# Editing a nanobody against a putative PIN-family toxin

The target is a putative PIN-family toxin component of a toxin-antitoxin system from the DPANN group, possibly a single domain of the protein.

Target sequence: MTKIKAVLDTNIILSSIFWRGKEHEVVKKGLEGDYVLVTSKDIVDEVVRTLRDKFRFPEDKIEELLALLKNFCEIITIKTRLKIVTEDPTDDKIIETAVDGNADFIVTGDKHLLKLKEHKGIKIMSSGEFLELIGR

Starting nanobody: QVQLVEYGGGSVQAGGYLRLSCVASGSISNIYDMGWYRQAPGKERELVASINMFDIPNYADSVKGRFTISRDNAKNTVYLQMNSLKPEDTAVYYCAAEQLTGRISEYWGQGTQVTVSS

Modelled complex:
């Protein structure tokens, strides 16, 4: 059986670092190999900037995060530029990552992305919905 | 393989304090999370406190404000400071660690008894 591929919104990755909620469980299951966690340099760069600039993470912890993502995630470089989400161009990178990464799902809490429901066969769902899909 | 050894359990009166420590040894690279779980007789094991590789702690609601988790990475040791102990805190306390070696592997200590008398 081919494992499903999912892209996680930047805020799901960030929330997983700070809280043990549904976002933490989604990320943990990807690290465990229950699904293929697909991400991109653009998403990783946003996570790193937020941790460094807003949360003042020391550089050794940033390096540990980068090593973790490199070892346990599929990291792609976005080749396609899309103008799909008119209200927030930063959400375009989530969809672009999913398209270029051949993802089956996008996992997000963003209401604007969730309203799309799907893009090019890629289903968009919440952390709770995704956890139910992959068996908690 | 990772080995975990707990220290610091014992008996105290309600309102007292204890400090648990957990020393990790062996192949300890890439430990993602360490923490304390507890199990009272007839109950399921429950999370008490954890601290992740980014030094972000997480606590069960029942212990917030009373317990503090910390770690000393140079000594590969995680501490649980337990203040304002209640009889309901009586349990066997287990140290646990999650290691990323291609997949997440879980390791558990032998457990240490904490008994809080009224």
């Amino acid at each position: 059986m081919t494992k499903i591929k999912a892209v996680l919104d930047t805020n799901i990755i960030l929330s997983s670092i700070f809280w043990r909620g549904k976002e933490h469980e989604v990320v943990k299951k990807g690290l465990e190999g229950d699904y293929v966690l697909v991400t991109s340099k653009d998403i990783v760069d946003e996570v790193v900037r937020t941790l460094r600039d807003k949360f003042r993470f020391p550089e050794d912890k940033i390096e540990e995060l980068l090593a973790l993502l490199k070892n346990f995630c599929e990291i792609i470089t976005i080749k396609t530029r899309l103008k799909i989400v008119t209200e927030d161009p930063t959400d375009d990178k989530i969809i672009e990552t999913a398209v270029d990464g051949n993802a089956d799902f996008i996992v997000t809490g963003d209401k604007h992305l969730l309203k799309l429901k799907e893009h090019k066969g890629i289903k968009i769902m919440s952390s709770g919905e995704f956890l139910e899909l992959i068996g908690r | 393989q990772v080995q975990l050894v707990e220290y610091g359990g014992g008996s105290v009166q309600a309102g007292g304090y204890l400090r648990l420590s957990c020393v990790a040894s062996g192949s300890i690279s890439n430990i993602y999370d360490m923490g304390w779980y507890r199990q009272a007789p007839g109950k399921e094991r429950e999370l008490v406190a954890s601290i992740n590789m980014f030094d972000i702690p997480n606590y069960a609601d029942s212990v917030k404000g009373r317990f503090t988790i910390s770690r000393d990475n140079a000594k590969n040791t995680v501490y649980l400071q337990m203040n304002s102990l209640k009889p309901e805190d009586t349990a066997v306390y287990y140290c646990a660690a999650e290691q990323l070696t291609g997949r997440i592997s879980e390791y558990w200590g032998q457990g240490t008894q904490v008994t809080v008398s009224s």

Residues are numbered sequentially along each chain, without an antibody numbering scheme. All structures and binding outcomes here are model predictions, and experiments might show something different.

## The site

The target offers a largely helical surface. On one side, the binder's CDR2 meets target Ile17, Phe18, Phe57, Lys61, Glu64 and Leu65, while binder Asp33, Leu47, Ser50 and Asn58 surround the target's loop residue Arg20. On the other, CDR3 and Tyr32 of CDR1 reach the target's hydrophobic Leu31, Leu68 and Phe72 and its charged Lys28 and Glu32.

Each design is built on the incumbent, the best design so far, and compared with it.

## Asn52Ser

Asn52Ser, in CDR2, makes the nanobody less likely to bind, by the model. Asn52 hydrogen-bonds to the backbone of target Ile17, and with serine the binder has no reliable placement. The shorter side chain may fail to reach that backbone. The starting design remains the incumbent.

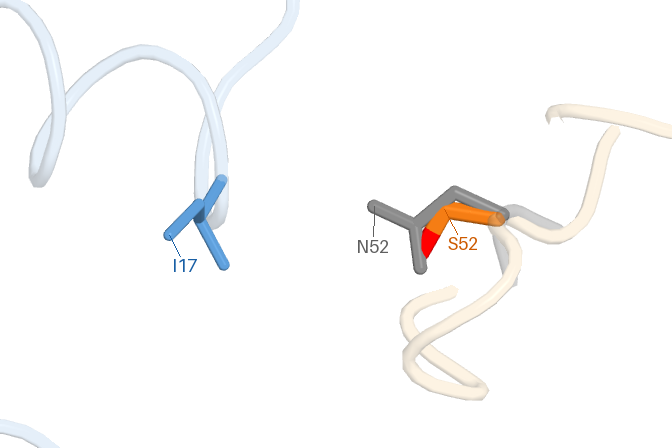
Asn52Ser beside target Ile17, with the old side chain gray, the new one orange and target residues blue. Dashes in these pictures mark polar contacts in a single prediction; the text counts only contacts that most of the models share.

## Asn52Ala + Leu100Ile

With Asn52Ala + Leu100Ile, predicted binding becomes far less likely, and the model cannot settle on a complex. Alanine has no side-chain group to bond with target Ile17. In CDR3, isoleucine branches closer to the backbone than Leu100, which rests against target Leu68 and Phe72. Either change could contribute, and both are dropped.

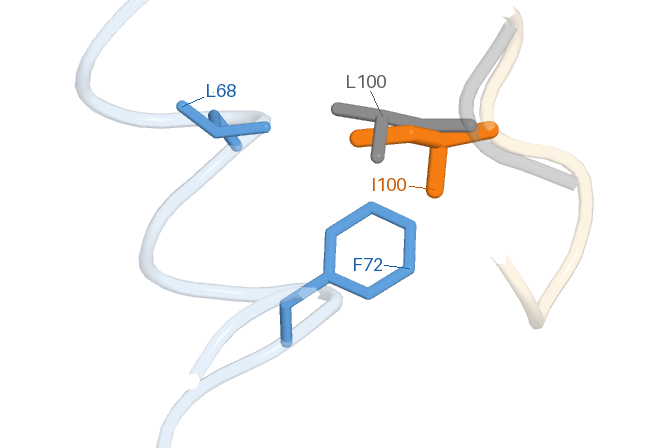
Leu100Ile, overlaid on the incumbent's pose, with target Leu68 and Phe72.

## Ile104Leu

The CDR3 edit Ile104Leu gives a design the model considers more likely to bind. Both isomers lie against target Lys28 and Glu32, whose side chains have nonpolar stems. Leucine's more distant branch may fit these better, and binder Asn58 also gains a hydrogen bond to the backbone of target Phe18. This becomes the incumbent.

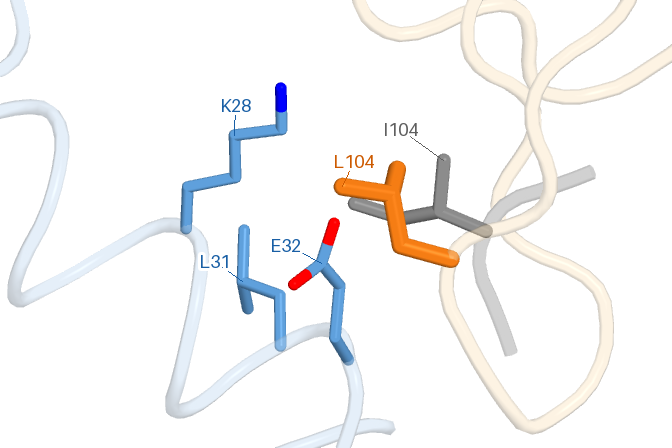
Ile104Leu with target Lys28, Leu31 and Glu32.

## Glu106Thr

Glu106Thr leaves the predicted chance of binding about the same. This CDR3 glutamate only grazes target Lys28, and threonine makes no lasting contact, so little seems to be lost. Elsewhere, binder Ile56 gains contact with target Ile17, and binder Asn58 bonds to the backbone of target Arg20. The edit is not kept.

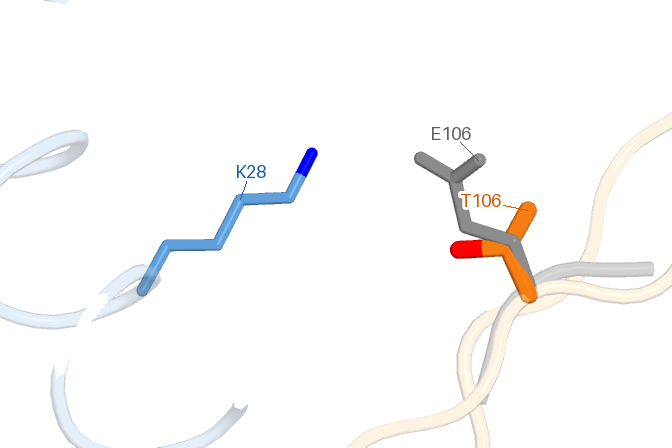
Glu106Thr near target Lys28.

## Gly102Val

After Gly102Val, in CDR3, the model finds binding about as likely as before. Glycine and valine both just brush target Phe72, so the added hydrophobic bulk finds little to cover. Binder Asn58 loses its bond to target Phe18. The incumbent stays.

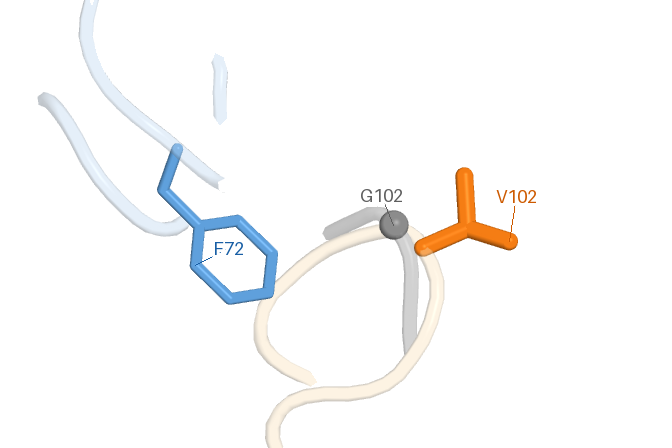
Gly102Val near target Phe72.

## Thr101Val + Ser105Arg

Thr101Val + Ser105Arg lowers the modelled likelihood of binding. Neither CDR3 position holds a steady target contact before or after. The bond from binder Asn58 to target Phe18 disappears, but that also happens with Gly102Val, so the contacts leave the decline unexplained. Neither edit is retained.

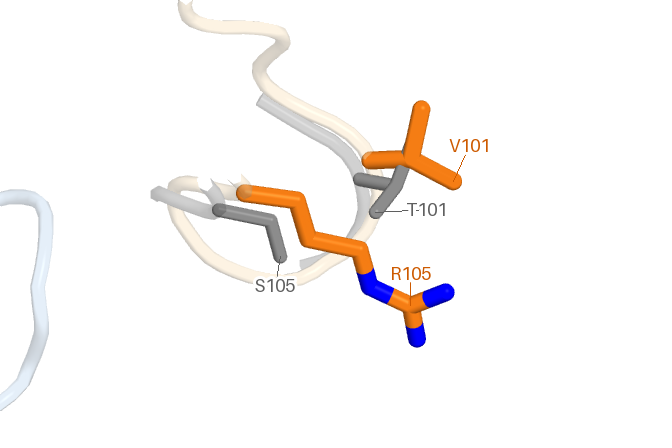
Thr101Val + Ser105Arg, with no target residue close enough to draw.

## Leu104Ala

Leu104Ala is far less likely to bind, according to the model, which no longer places the nanobody with confidence. Alanine's methyl group probably cannot cover the stretch of target Lys28 and Glu32 that leucine does. Leu104 stays.

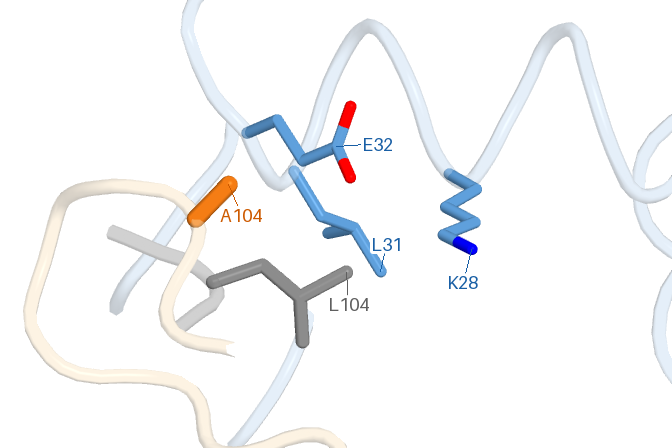
Leu104Ala, overlaid on the incumbent's pose, with target Lys28, Leu31 and Glu32.

## Leu100Tyr

The model rates Leu100Tyr as less likely to bind. Tyrosine touches the same target residues as leucine: Leu31, Leu68 and Phe72. Although binder Met53 gains contact with target Leu65, binder Tyr32, Asp55 and Asn58 lose their links to target Leu31, Lys61 and Phe18, respectively. The rigid ring may suit this patch poorly and shift the binder. The edit is discarded.

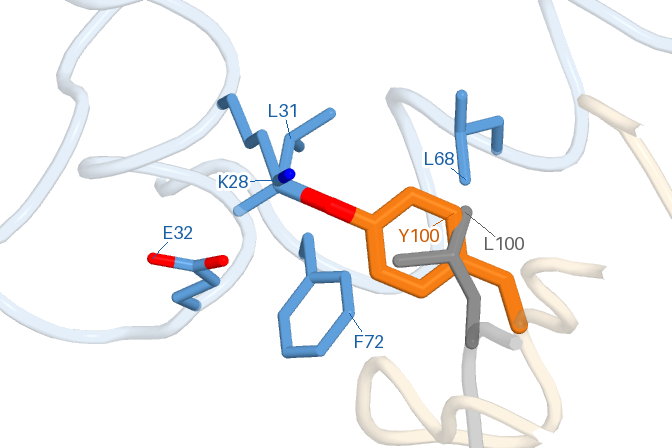
Leu100Tyr among target Lys28, Leu31, Glu32, Leu68 and Phe72.

## Tyr32Val

With Tyr32Val in CDR1, the predicted chance of binding falls sharply. Tyrosine lies against target Leu31 and Leu68, whereas the valine design finds no dependable orientation. Valine is hydrophobic, but probably too short to span these leucines. Tyr32 is retained.

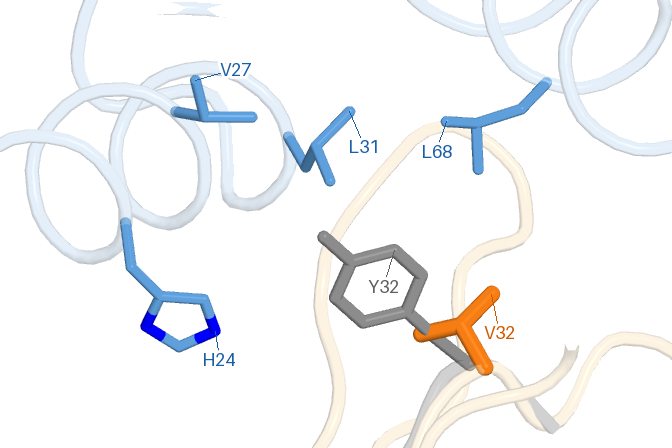
Tyr32Val, overlaid on the incumbent's pose, with target His24, Val27, Leu31 and Leu68.

## Met34Val + Arg103Asn

Met34Val + Arg103Asn makes binding more likely in the model. Position 34, in CDR1, has no steady target contact with either side chain. In CDR3, Arg103 hydrogen-bonds to the backbone of target Glu32, while the smaller, neutral asparagine nestles against that residue. A closer fit or an indirect effect on loop shape could help, but neither edit is tested alone. Both pass into the new incumbent.

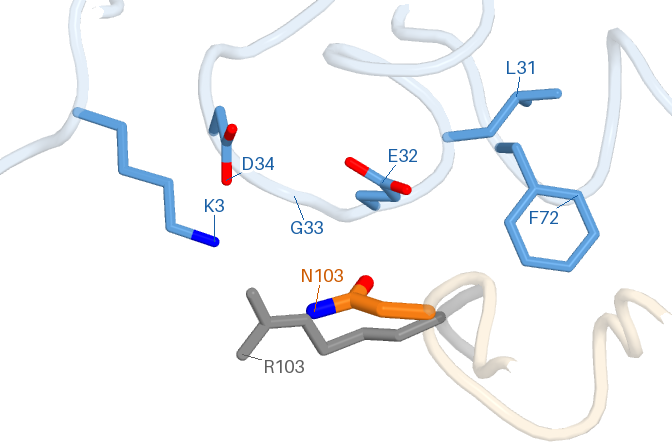
Arg103Asn with target Lys3, Leu31, Glu32, Gly33, Asp34 and Phe72.

## Asp33Ser + Phe54Leu

For Asp33Ser + Phe54Leu, the model finds binding far less likely and offers no trustworthy arrangement. Serine lacks the charge for the salt bridge between CDR1's Asp33 and target Arg20. Leucine has less surface than CDR2's Phe54, which meets target Ile17, Phe57 and Leu65. Either loss could matter, and the pair is set aside.

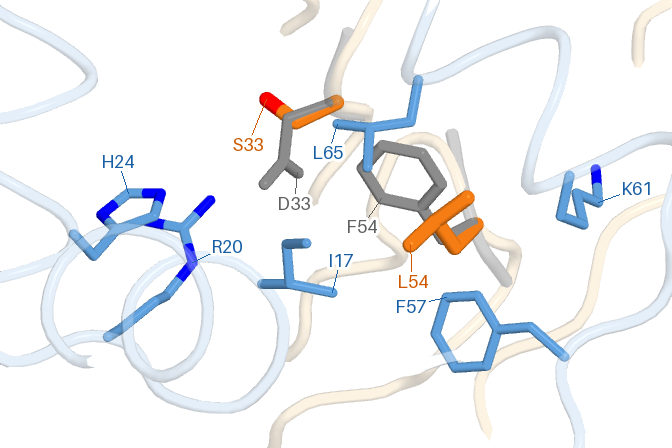
Asp33Ser + Phe54Leu, overlaid on the incumbent's pose, with target Ile17, Arg20, His24, Phe57, Lys61 and Leu65.

## Ser50Glu

Ser50Glu, in CDR2, is predicted to be less likely to bind. Glutamate trades serine's hydrogen bond to target Arg20 for a salt bridge, and binder Asp33 gains a hydrogen bond to target His24. However, binder Leu47, Glu98 and Asn103 lose close contact with target Arg20, Lys28 and Glu32, respectively. A larger acid may crowd an arginine already paired with Asp33. Ser50 stays.

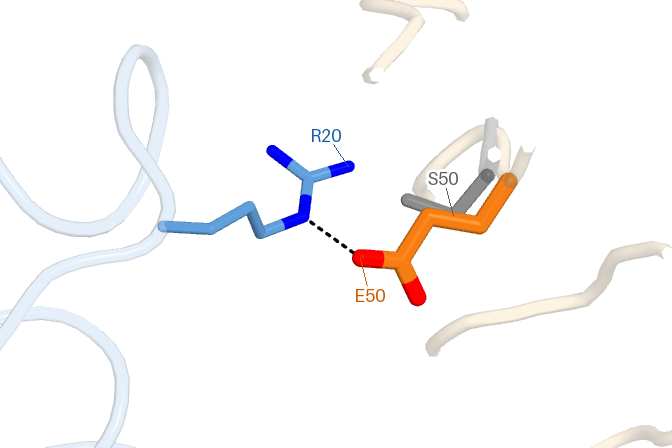
Ser50Glu beside target Arg20.

## Glu106Thr

Glu106Thr, now on the incumbent carrying Val34 and Asn103, raises the modelled likelihood of binding. Here Glu106 forms a salt bridge with target Lys28, while threonine has no lasting contact. The bridge may be dispensable because binder Glu98 also pairs with that lysine, but the contacts do not explain the gain. An edit that made no difference earlier thus yields the new incumbent.

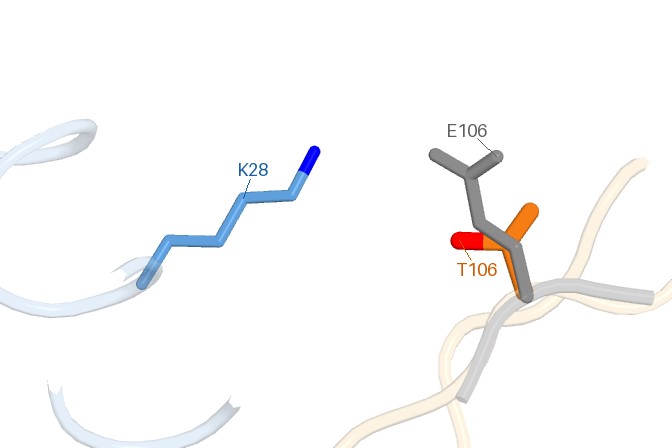
Glu106Thr near target Lys28.

## Leu104Phe

Leu104Phe leaves the nanobody far less likely to bind, by the model. In this incumbent, Leu104 touches target Leu31 and Glu32 and makes a backbone-to-backbone hydrogen bond with Leu31. Phenylalanine sits against Lys28 and Glu32 without that bond. Binder Asn103 loses its bond to target Glu32, and binder Ile56 and Glu98 lose close contact with target Phe57 and Lys28. The ring seems too bulky for the loop to seat as before, and leucine is kept.

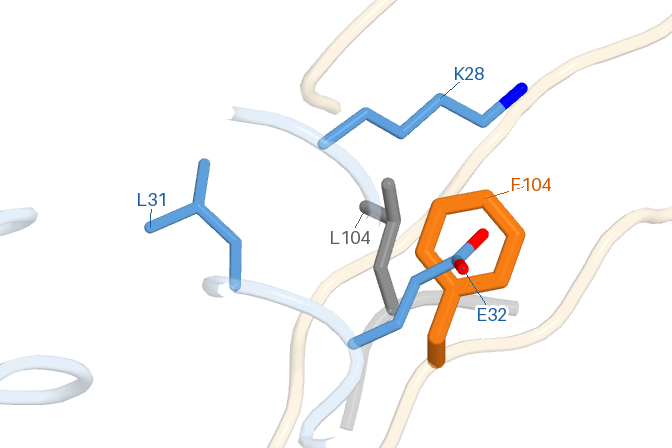
Leu104Phe with target Lys28, Leu31 and Glu32.

## Tyr32Phe + Ser50Ala

Under Tyr32Phe + Ser50Ala, the computed chance of binding drops steeply. Each edit removes a hydroxyl. Phe32 still meets target Leu31 and Leu68, while Ala50 touches target Arg20 without serine's hydrogen bond. Binder Phe54 gains contact with target Lys61. The missing bond is a plausible cause, but a role for the tyrosine hydroxyl cannot be excluded. The incumbent is unchanged.

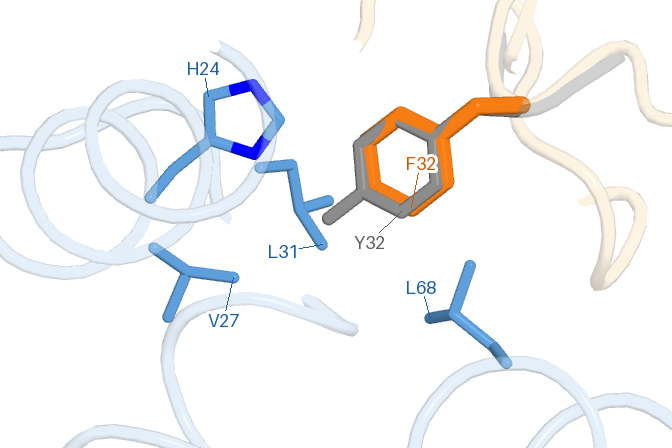
Tyr32Phe with target His24, Val27, Leu31 and Leu68.

## Leu100Met

Leu100Met is less likely to bind in the model's estimate. Leucine here contacts target Phe72, and methionine reaches both Phe72 and Leu68, so the contacts alone do not explain the result. Together with the tyrosine design, it suggests a preference for leucine's compact shape. The edit is not adopted.

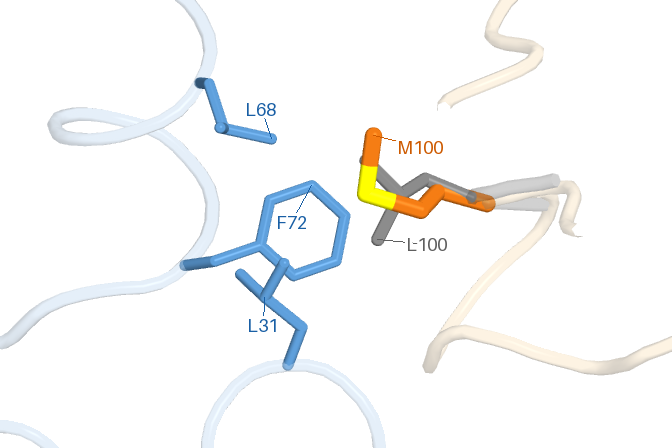
Leu100Met with target Leu31, Leu68 and Phe72.

## The resulting nanobody

The best design carries Met34Val + Arg103Asn + Ile104Leu + Glu106Thr. By the model, it is far more likely to bind than the starting nanobody, and its interface is predicted with confidence.

Final sequence: QVQLVEYGGGSVQAGGYLRLSCVASGSISNIYDVGWYRQAPGKERELVASINMFDIPNYADSVKGRFTISRDNAKNTVYLQMNSLKPEDTAVYYCAAEQLTGNLSTYWGQGTQVTVSS

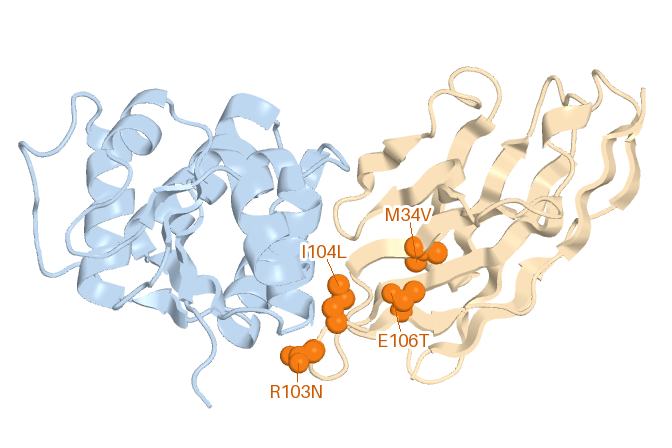
The final complex, with the target pale blue, the binder pale orange and side chains that differ from the start as orange spheres.

## What this target wants from a binder

Around the target's hydrophobic helical patch, the predictions favor closely fitted side chains: Tyr32 against target Leu31 and Leu68, Leu100 against target Phe72, and Leu104 against target Leu31 and Glu32. Position 104 is especially particular, with leucine preferred to isoleucine and strongly preferred to alanine or phenylalanine.

On the other side, they favor Asn52 reaching the backbone of target Ile17, and a small, polar Ser50 at target Arg20. The best design also keeps Asp33 paired with that arginine and the aromatic Phe54 against target Ile17, Phe57 and Leu65, though these are only tested together. Binder Asp55 and Glu98, never edited, balance target Lys61 and Lys28. At the margins, the model favors Val34 with Asn103 and, in their company, a neutral Thr106.

The predictions argue against shortening positions 32, 52 or 104, placing rings at 100 or 104, using methionine at 100, or putting glutamate at 50. An extra contact or salt bridge does not by itself make predicted binding more likely.